The binder covers a surface of the DNA repair protein RadC, from a Bacteroidales bacterium, where loops, strands and helices bring hydrophobic side chains together with charged and polar ones. Every structure and outcome here is computed, and none comes from an experiment.

Target sequence: MKISDMSEADRPREKLLRLGAESLGNAELIAVLLRSGRPGESAVEMAHRLLSLVGGRLTGLFECDSGYLASRPGVGTSRAAALVAAFELGRRFMLEAGDPQIALTNAQRVYQHMLPRLKGLTHEESWIILLDQKMQEIKTVKVSVGGRKATVMDKTLIVRKALEAGAQALVLVHNHPTGDPAPSRSDISETRLLQNACDACNLRLLDHIIIADEHFYSFVDEKKY

Starting binder: MKLTKEELKEKLRKYIEEDKEKGKVITNTSPSYYKMLSELKNFEGNYYEFFALLFEVEEEVLK

Structure prediction before any mutation:
Amino acid sequence: MKISDMSEADRPREKLLRLGAESLGNAELIAVLLRSGRPGESAVEMAHRLLSLVGGRLTGLFECDSGYLASRPGVGTSRAAALVAAFELGRRFMLEAGDPQIALTNAQRVYQHMLPRLKGLTHEESWIILLDQKMQEIKTVKVSVGGRKATVMDKTLIVRKALEAGAQALVLVHNHPTGDPAPSRSDISETRLLQNACDACNLRLLDHIIIADEHFYSFVDEKKY
Amino acid sequence: MKLTKEELKEKLRKYIEEDKEKGKVITNTSPSYYKMLSELKNFEGNYYEFFALLFEVEEEVLK
Repeated sequence: MKISDMSEADRPREKLLRLGAESLGNAELIAVLLRSGRPGESAVEMAHRLLSLVGGRLTGLFECDSGYLASRPGVGTSRAAALVAAFELGRRFMLEAGDPQIALTNAQRVYQHMLPRLKGLTHEESWIILLDQKMQEIKTVKVSVGGRKATVMDKTLIVRKALEAGAQALVLVHNHPTGDPAPSRSDISETRLLQNACDACNLRLLDHIIIADEHFYSFVDEKKY
Repeated sequence: MKLTKEELKEKLRKYIEEDKEKGKVITNTSPSYYKMLSELKNFEGNYYEFFALLFEVEEEVLK
């Protein structure tokens, strides 16, 4: 086996370490798992060849058993084992990510979910919880950092993140370091503007939660008196 | 008497099916959406449960 002296830009492992895994394509990621190529075929070329067997689809490659992979030219048992192990770790990650989460069934649950992120801060942060059609969390994203007053309700950023995640609904959360959960006039007006932006983009703003130490304010709960 | 989950679900289905028959898509600004929101005061559950049911019915009707 020949160690490839690919340019630094073409070496997947070095690219991953310098620029992060998100900068790599699927074949480059697979090439990292393969570690090295063979005489006449780089690890990237080998990765492309494996993907081509399944029409370029990762799912097709994930369905291959170790024996099939090992029998591919140049792969062998060692590389096949690395690929299958990585696929199994990915499967387990997805199962853990899909485990029952704390259901966000009311404002108290949202408060409890977010408190660890916001407790003890001396500045304001704003976060959104992005939800699917079953009211399950897709992800929770920070959308501003306190000390900067202009971006608490960056509606363009919020809508973009929601659409990119495929969300159907969102909950806005921020903290008041003062310990007083009551919304300011600015909080109220910015919430209405966000509500309008969500309406225009067919997203639902389910609630706005303000967290202040052991207390919280829910825009939705305060209307249910 | 307040609406149960099943009673609310049936009302929501009716609103959504009527709009679907007219070729309309329910959006946050649709008159049908605001009519459905008005049912919240008549529902025995909470606001989050209401939205979960709405999403469920939308998925069932609109596929």

Each round mutates the parent, the best binder so far, and is judged against it.

Problem. In the binder, loop residue Asn46 hydrogen-bonds to target Thr105's backbone. On helix 3, Phe51 packs against target Arg204 and Leu206, and Glu58 forms a salt bridge with that arginine. How do asparagine 46 to leucine, phenylalanine 51 to tyrosine and glutamate 58 to methionine affect complex formation?

Solution. It is predicted to be disfavoured, and no reliable pose emerges. Lost polar partners or the added hydroxyl could be responsible.

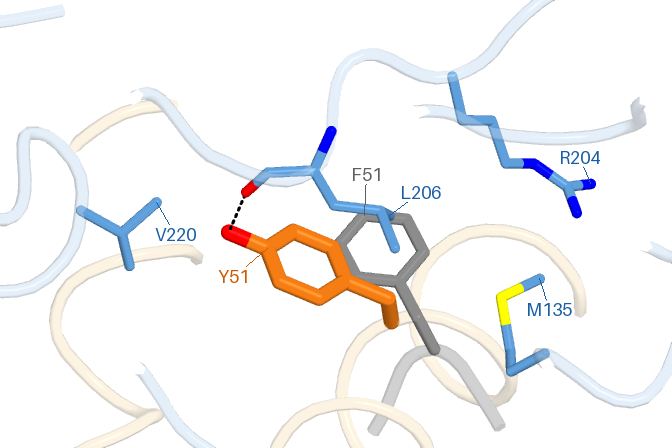
Phenylalanine 51 to tyrosine near target Met135, Arg204, Leu206 and Val220, with old side chains gray, new ones orange and target residues blue. The close-ups each come from a single predicted structure, whose polar contacts are dashed; some don't hold up in repeat predictions, and the text doesn't count them.

Problem. On helix 3, binder Tyr48 lies against target Thr105, Asn106, Ala107, Val110 and Met135 and hydrogen-bonds to Asp207, while binder Leu54 grazes target Arg204. Do tyrosine 48 to methionine, phenylalanine 51 to tryptophan and leucine 54 to serine make a weaker or stronger partner?

Solution. Neither, by prediction, so the parent stays. The binder shifts: Met48 meets target Leu104, Leu131 and Met135, and Trp51 meets Met135 and Leu206. New hydrophobic packing may offset lost hydrogen bonds.

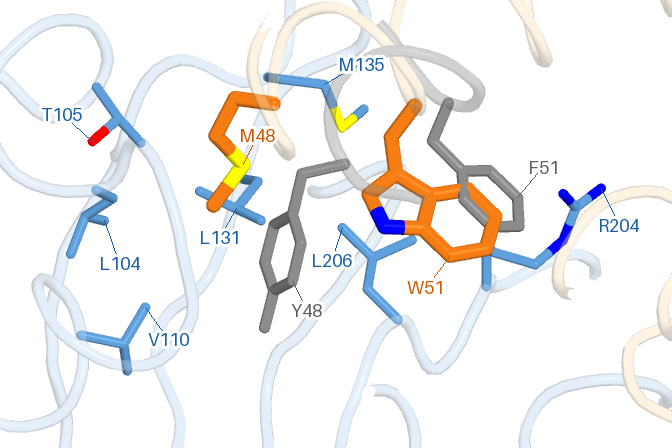
Tyrosine 48 to methionine and phenylalanine 51 to tryptophan near target Leu104, Leu131, Met135 and Leu206.

Problem. Binder loop residue Asn28 touches target Asn202 and hydrogen-bonds to Asp199 and the Leu203 backbone; its neighbour Thr29 brushes Asp199. On helix 3, Phe55 covers target Gln133, Met135, Ala169 and Arg204. Would asparagine 28 to glycine, threonine 29 to serine and phenylalanine 55 to aspartate raise or lower binding?

Solution. Lower it, the model suggests, with no convincing placement. Losing either the amide or the ring could explain this.

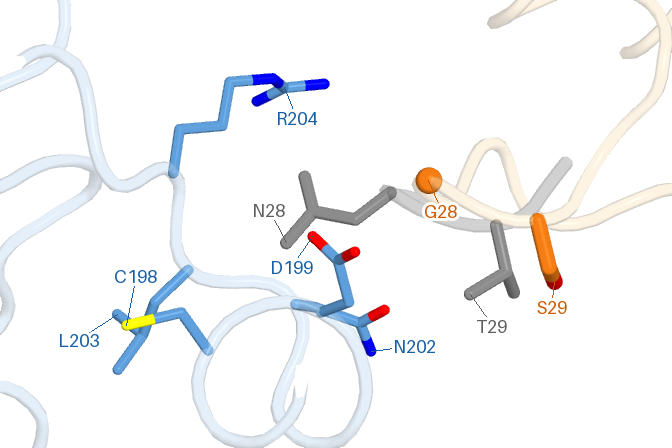
Asparagine 28 to glycine and threonine 29 to serine, laid onto the parent's pose near target Asp199, Asn202 and Leu203.

Problem. What does phenylalanine 51 to aspartate do to affinity, replacing the ring against target Arg204 and Leu206?

Solution. Predicted affinity falls, and the pose becomes uncertain. Despite the nearby arginine, a short, charged side chain probably cannot replace hydrophobic packing.

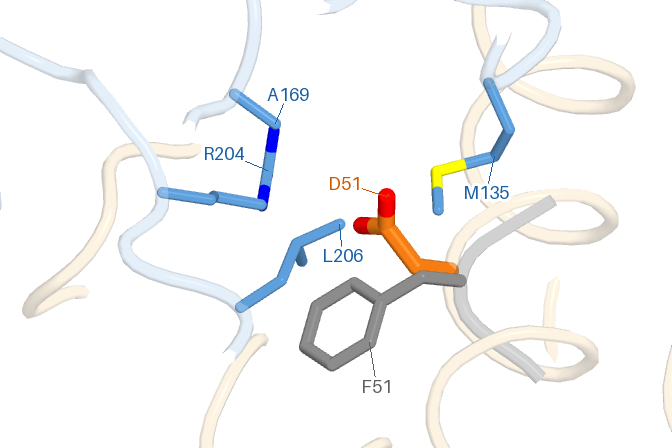
Phenylalanine 51 to aspartate, laid onto the parent's pose near target Arg204 and Leu206.

Problem. Binder Leu40, on helix 2, has no steady target contact, unlike Asn28 at target Asp199 and Phe55 at target Met135. Predict how asparagine 28 to leucine, leucine 40 to alanine and phenylalanine 55 to histidine affect complex formation.

Solution. The calculation disfavours it and finds no dependable pose. Leucine lacks asparagine's hydrogen-bonding amide, and histidine is more polar than phenylalanine, but their effects cannot be separated.

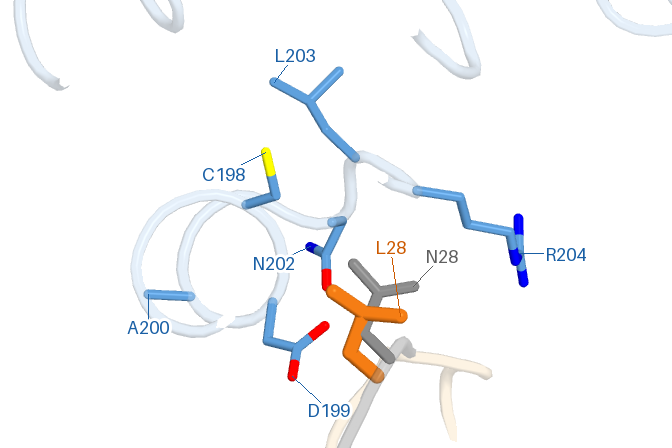
Asparagine 28 to leucine, laid onto the parent's pose near target Asp199, Asn202 and Leu203.

Problem. Binder Ala52 skims target Gln133 and Met135, between the well-packed Tyr48 and Phe55 on helix 3. Is the variant with tyrosine 48 to tryptophan, alanine 52 to tryptophan and phenylalanine 55 to isoleucine a weaker or stronger partner?

Solution. Weaker, as modelled, with no trustworthy arrangement. The tryptophans may crowd this face, or isoleucine may fit poorly.

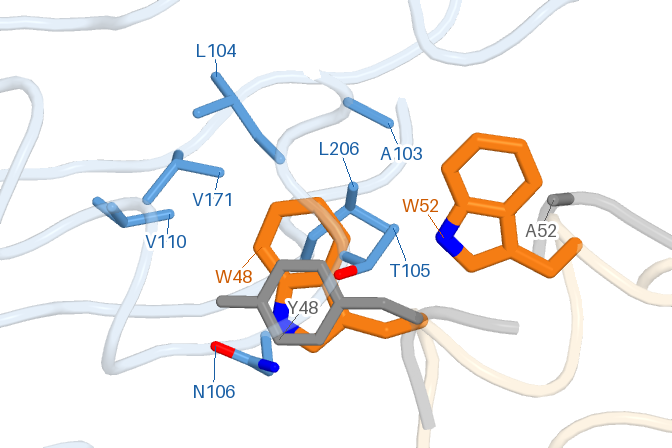
Tyrosine 48 to tryptophan and alanine 52 to tryptophan near target Leu104, Thr105, Val110 and Leu206.

Problem. Would leucine 40 to methionine, at a position with no lasting target contact, raise or lower binding?

Solution. It is expected to raise it, and this variant becomes the parent. Met40 makes no steady contact either, so the contacts leave the gain unexplained.

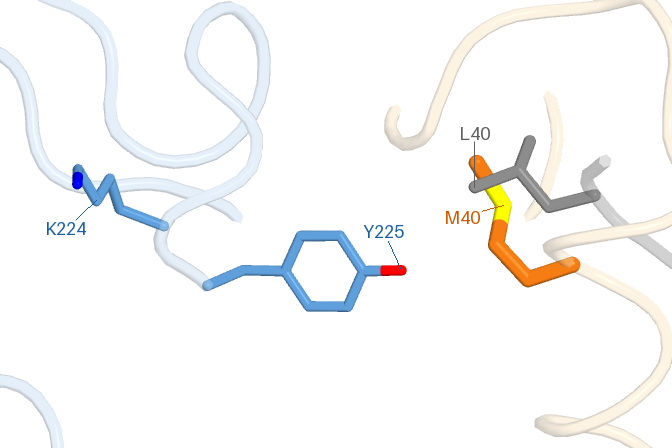
Leucine 40 to methionine, with target Lys224 and Tyr225.

Problem. In this parent, Thr29 only brushes target Asp199, Asn46 target Thr105 and Asn106, and Glu59, on helix 3, target Gln133. What do threonine 29 to glutamate, asparagine 46 to glutamine and glutamate 59 to aspartate do to affinity?

Solution. Computed affinity drops sharply, and no pose is credible. Glu29 might repel target Asp199, though any of these mutations could contribute.

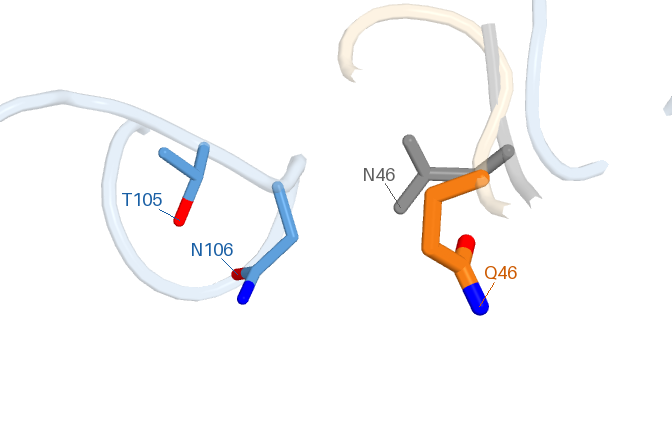
Asparagine 46 to glutamine, laid onto the parent's pose near target Thr105 and Asn106.

Problem. Binder Phe51 still rests on target Arg204 and Leu206. How does phenylalanine 51 to tyrosine, alone, affect complex formation?

Solution. It is predicted to be strongly disfavoured, leaving the pose unresolved. Only a hydroxyl is added, which suggests that this spot cannot accommodate a polar group at the ring's tip.

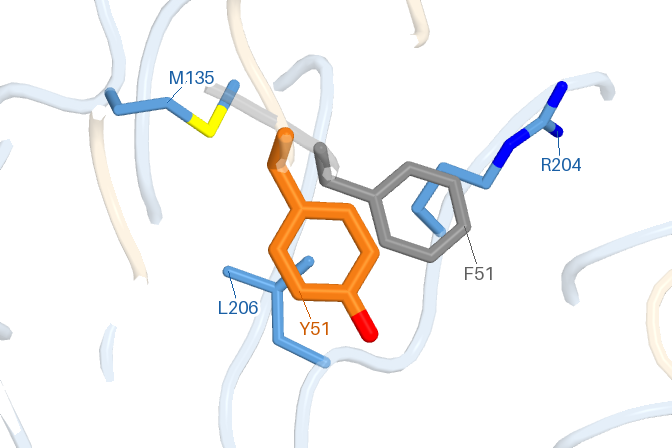
Phenylalanine 51 to tyrosine near target Met135, Arg204 and Leu206.

Problem. Binder Tyr47, on helix 3, packs against target Leu206, Val220 and Tyr225. Does tyrosine 47 to glutamate make a weaker or stronger partner?

Solution. Much stronger, by prediction, and it becomes the parent. Glu47 keeps the contact with target Val220 and forms a salt bridge with Arg204. Its methylene groups plausibly supply packing while its tip complements the nearby positive charge.

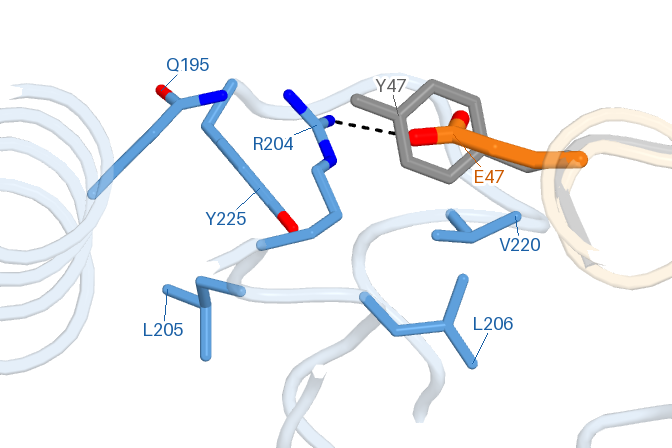
Tyrosine 47 to glutamate near target Arg204, Leu206, Val220 and Tyr225.

Problem. Binder Met40 has no steady target contact, Ala52 grazes target Met135, and Glu59 grazes target Gln133 and Lys134. Would methionine 40 to leucine, alanine 52 to proline and glutamate 59 to arginine raise or lower binding?

Solution. Raise it, the model indicates, and all are carried forward, restoring the original Leu40. Pro52 packs against target Met135, while Arg59 lies along target Gln133 and hydrogen-bonds to its backbone. Binder Asn46 trades its bond to target Thr105 for packing on Val220. The new contacts may explain the gain, though no single mutation can claim it. Glu47 loses its salt bridge, so that pairing appears dispensable.

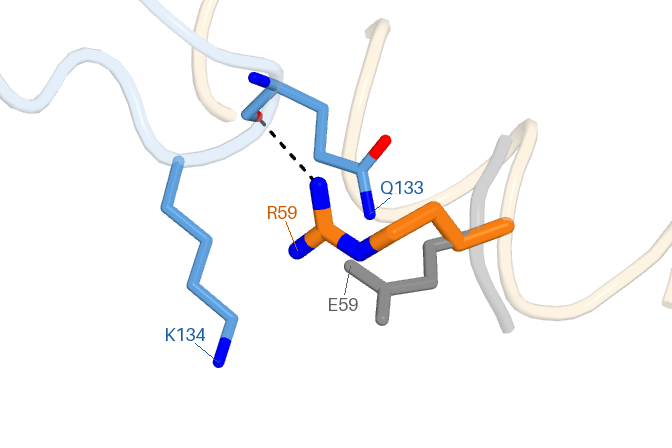
Glutamate 59 to arginine near target Gln133 and Lys134.

Problem. Binder Glu47 now touches target Val220, Phe55 covers target Gln133, Met135, Gln168 and Ala169, and Arg59 bonds to target Gln133. What do glutamate 47 to aspartate, phenylalanine 55 to leucine and arginine 59 to leucine do to affinity?

Solution. They greatly lower predicted affinity. Asp47 still meets target Val220, but Leu55 retains only Gln133, and Leu59 loses the hydrogen bond. The shorter side chains probably cover too little surface.

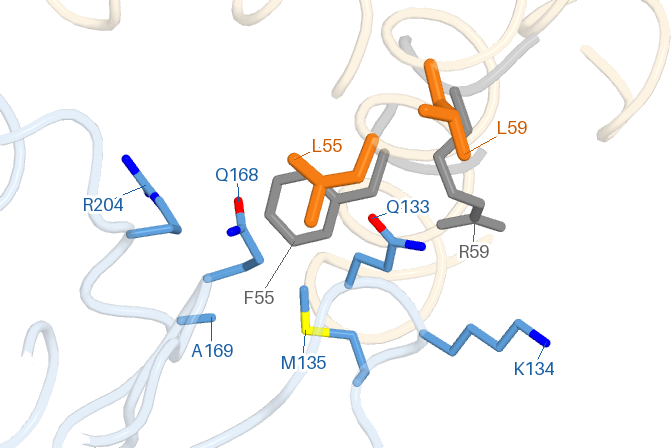
Phenylalanine 55 to leucine and arginine 59 to leucine near target Gln133, Met135, Gln168 and Ala169.

Problem. Binder Phe51 sits on target Arg204 and Leu206, Pro52 on Met135, and Arg59 on Gln133. Predict the effect of phenylalanine 51 to valine, proline 52 to leucine and arginine 59 to glutamate on complex formation.

Solution. It is heavily disfavoured in the calculation. Val51 keeps the ring's partners and adds target Met135, Leu52 reaches target Lys134 and Met135, and binder Asn28 and Tyr33 gain hydrogen bonds to target Arg204. Glu59, however, scarcely reaches target Gln133. Its lost bond and valine's smaller surface may outweigh the additions.

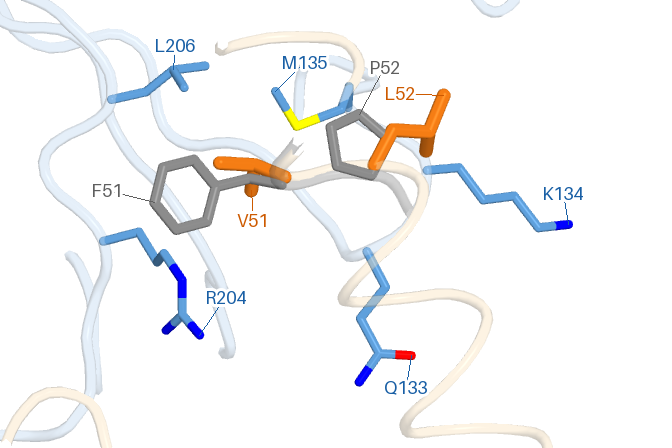
Phenylalanine 51 to valine and proline 52 to leucine near target Lys134, Met135, Arg204 and Leu206.

Problem. Binder Leu54 now has no steady target contact. Does leucine 54 to phenylalanine make a weaker or stronger partner?

Solution. Neither, according to the model, and the parent stands. Phe54 also stays clear, presumably offering little to the interface, although neighbouring Phe55 loses touch with target Ala169.

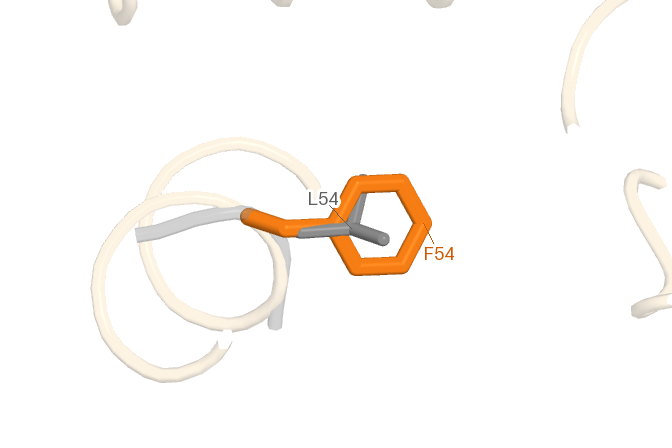
Leucine 54 to phenylalanine, with no target residue close enough to draw.

Problem. Binder Tyr48 nestles among target Thr105, Asn106, Ala107, Val110, Leu206 and Val220 and hydrogen-bonds to Asp207. Would tyrosine 48 to isoleucine raise or lower binding?

Solution. It is expected to lower it severely, and no reliable pose remains. Short, branched isoleucine probably cannot fill the site and offers no hydroxyl. Longer, flexible methionine was tolerated, though with other mutations and a shifted pose.

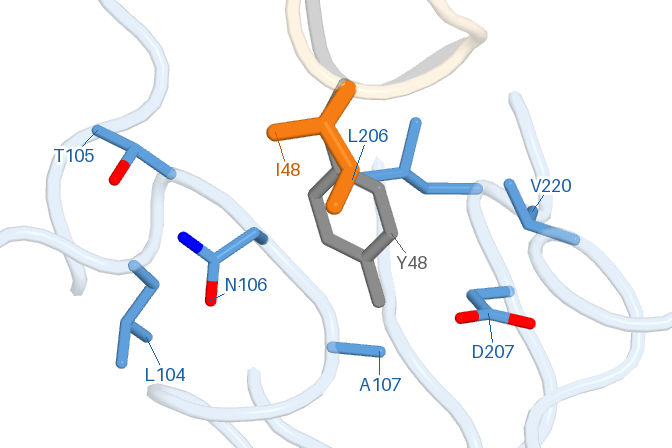
Tyrosine 48 to isoleucine, laid onto the parent's pose near target Thr105, Ala107, Asp207 and Val220.

Problem. Binder loop residue Ile26 has no lasting target contact. What does isoleucine 26 to phenylalanine do to affinity?

Solution. Predicted affinity holds steady, and the parent is kept. Phe26 does not engage the target either, which probably explains the indifference.

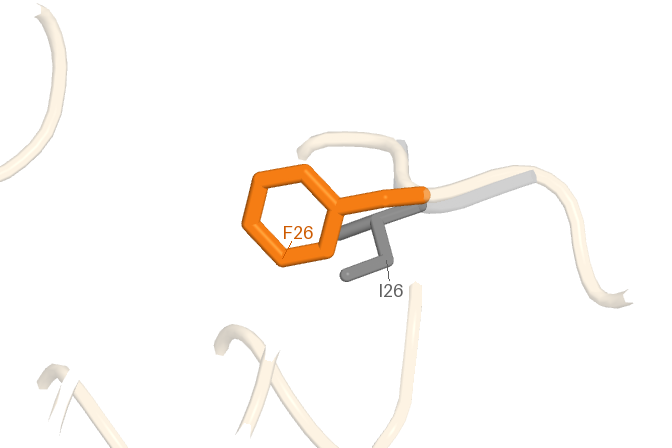
Isoleucine 26 to phenylalanine, with no target residue close enough to draw.

Problem. Binder Glu47 packs against target Val220. How does glutamate 47 to valine affect complex formation?

Solution. It is predicted to be disfavoured. Val47 still touches target Val220, but binder Asn46 and Tyr48 lose that contact, while Asn46 regains its bond to target Thr105. Glutamate may seat this end of the helix better, through its length or charge.

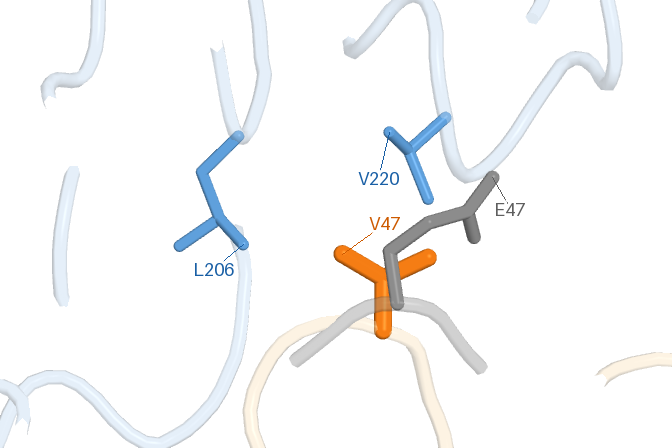
Glutamate 47 to valine near target Leu206 and Val220.

The best design comes from round 11 and carries tyrosine 47 to glutamate, alanine 52 to proline and glutamate 59 to arginine. It is predicted to bind far better than the starting binder, with a confidently modelled interface.

Final binder: MKLTKEELKEKLRKYIEEDKEKGKVITNTSPSYYKMLSELKNFEGNEYEFFPLLFEVEREVLK

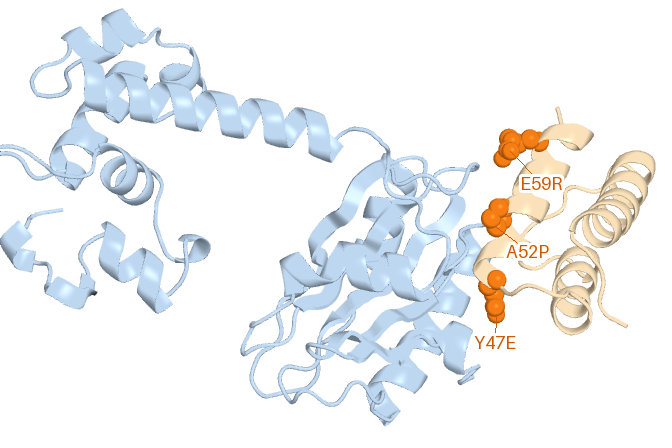
The final complex, with the target pale blue, the binder pale orange and side chains that differ from the start as orange spheres.

What does this target want? The predictions favor an aromatic face on binder helix 3: Tyr48 reaching toward target Val110 and Asp207, Phe51 against target Arg204 and Leu206, and Phe55 over target Met135 and Ala169. They disfavor isoleucine at 48 and aspartate or tyrosine at 51. Every replacement of Phe55 fares worse, though always alongside other mutations.

Around that face, they favor glutamate over tyrosine or valine at binder position 47, beside target Val220. Pro52 against target Met135 and Arg59 reaching target Gln133's backbone are supported as a combination. Binder Asn28 seems worth keeping for its polar contacts around target Asn202 and Leu203, although it is never tested alone. Extra bulk at binder positions 26 and 54, away from the target, brings no predicted benefit.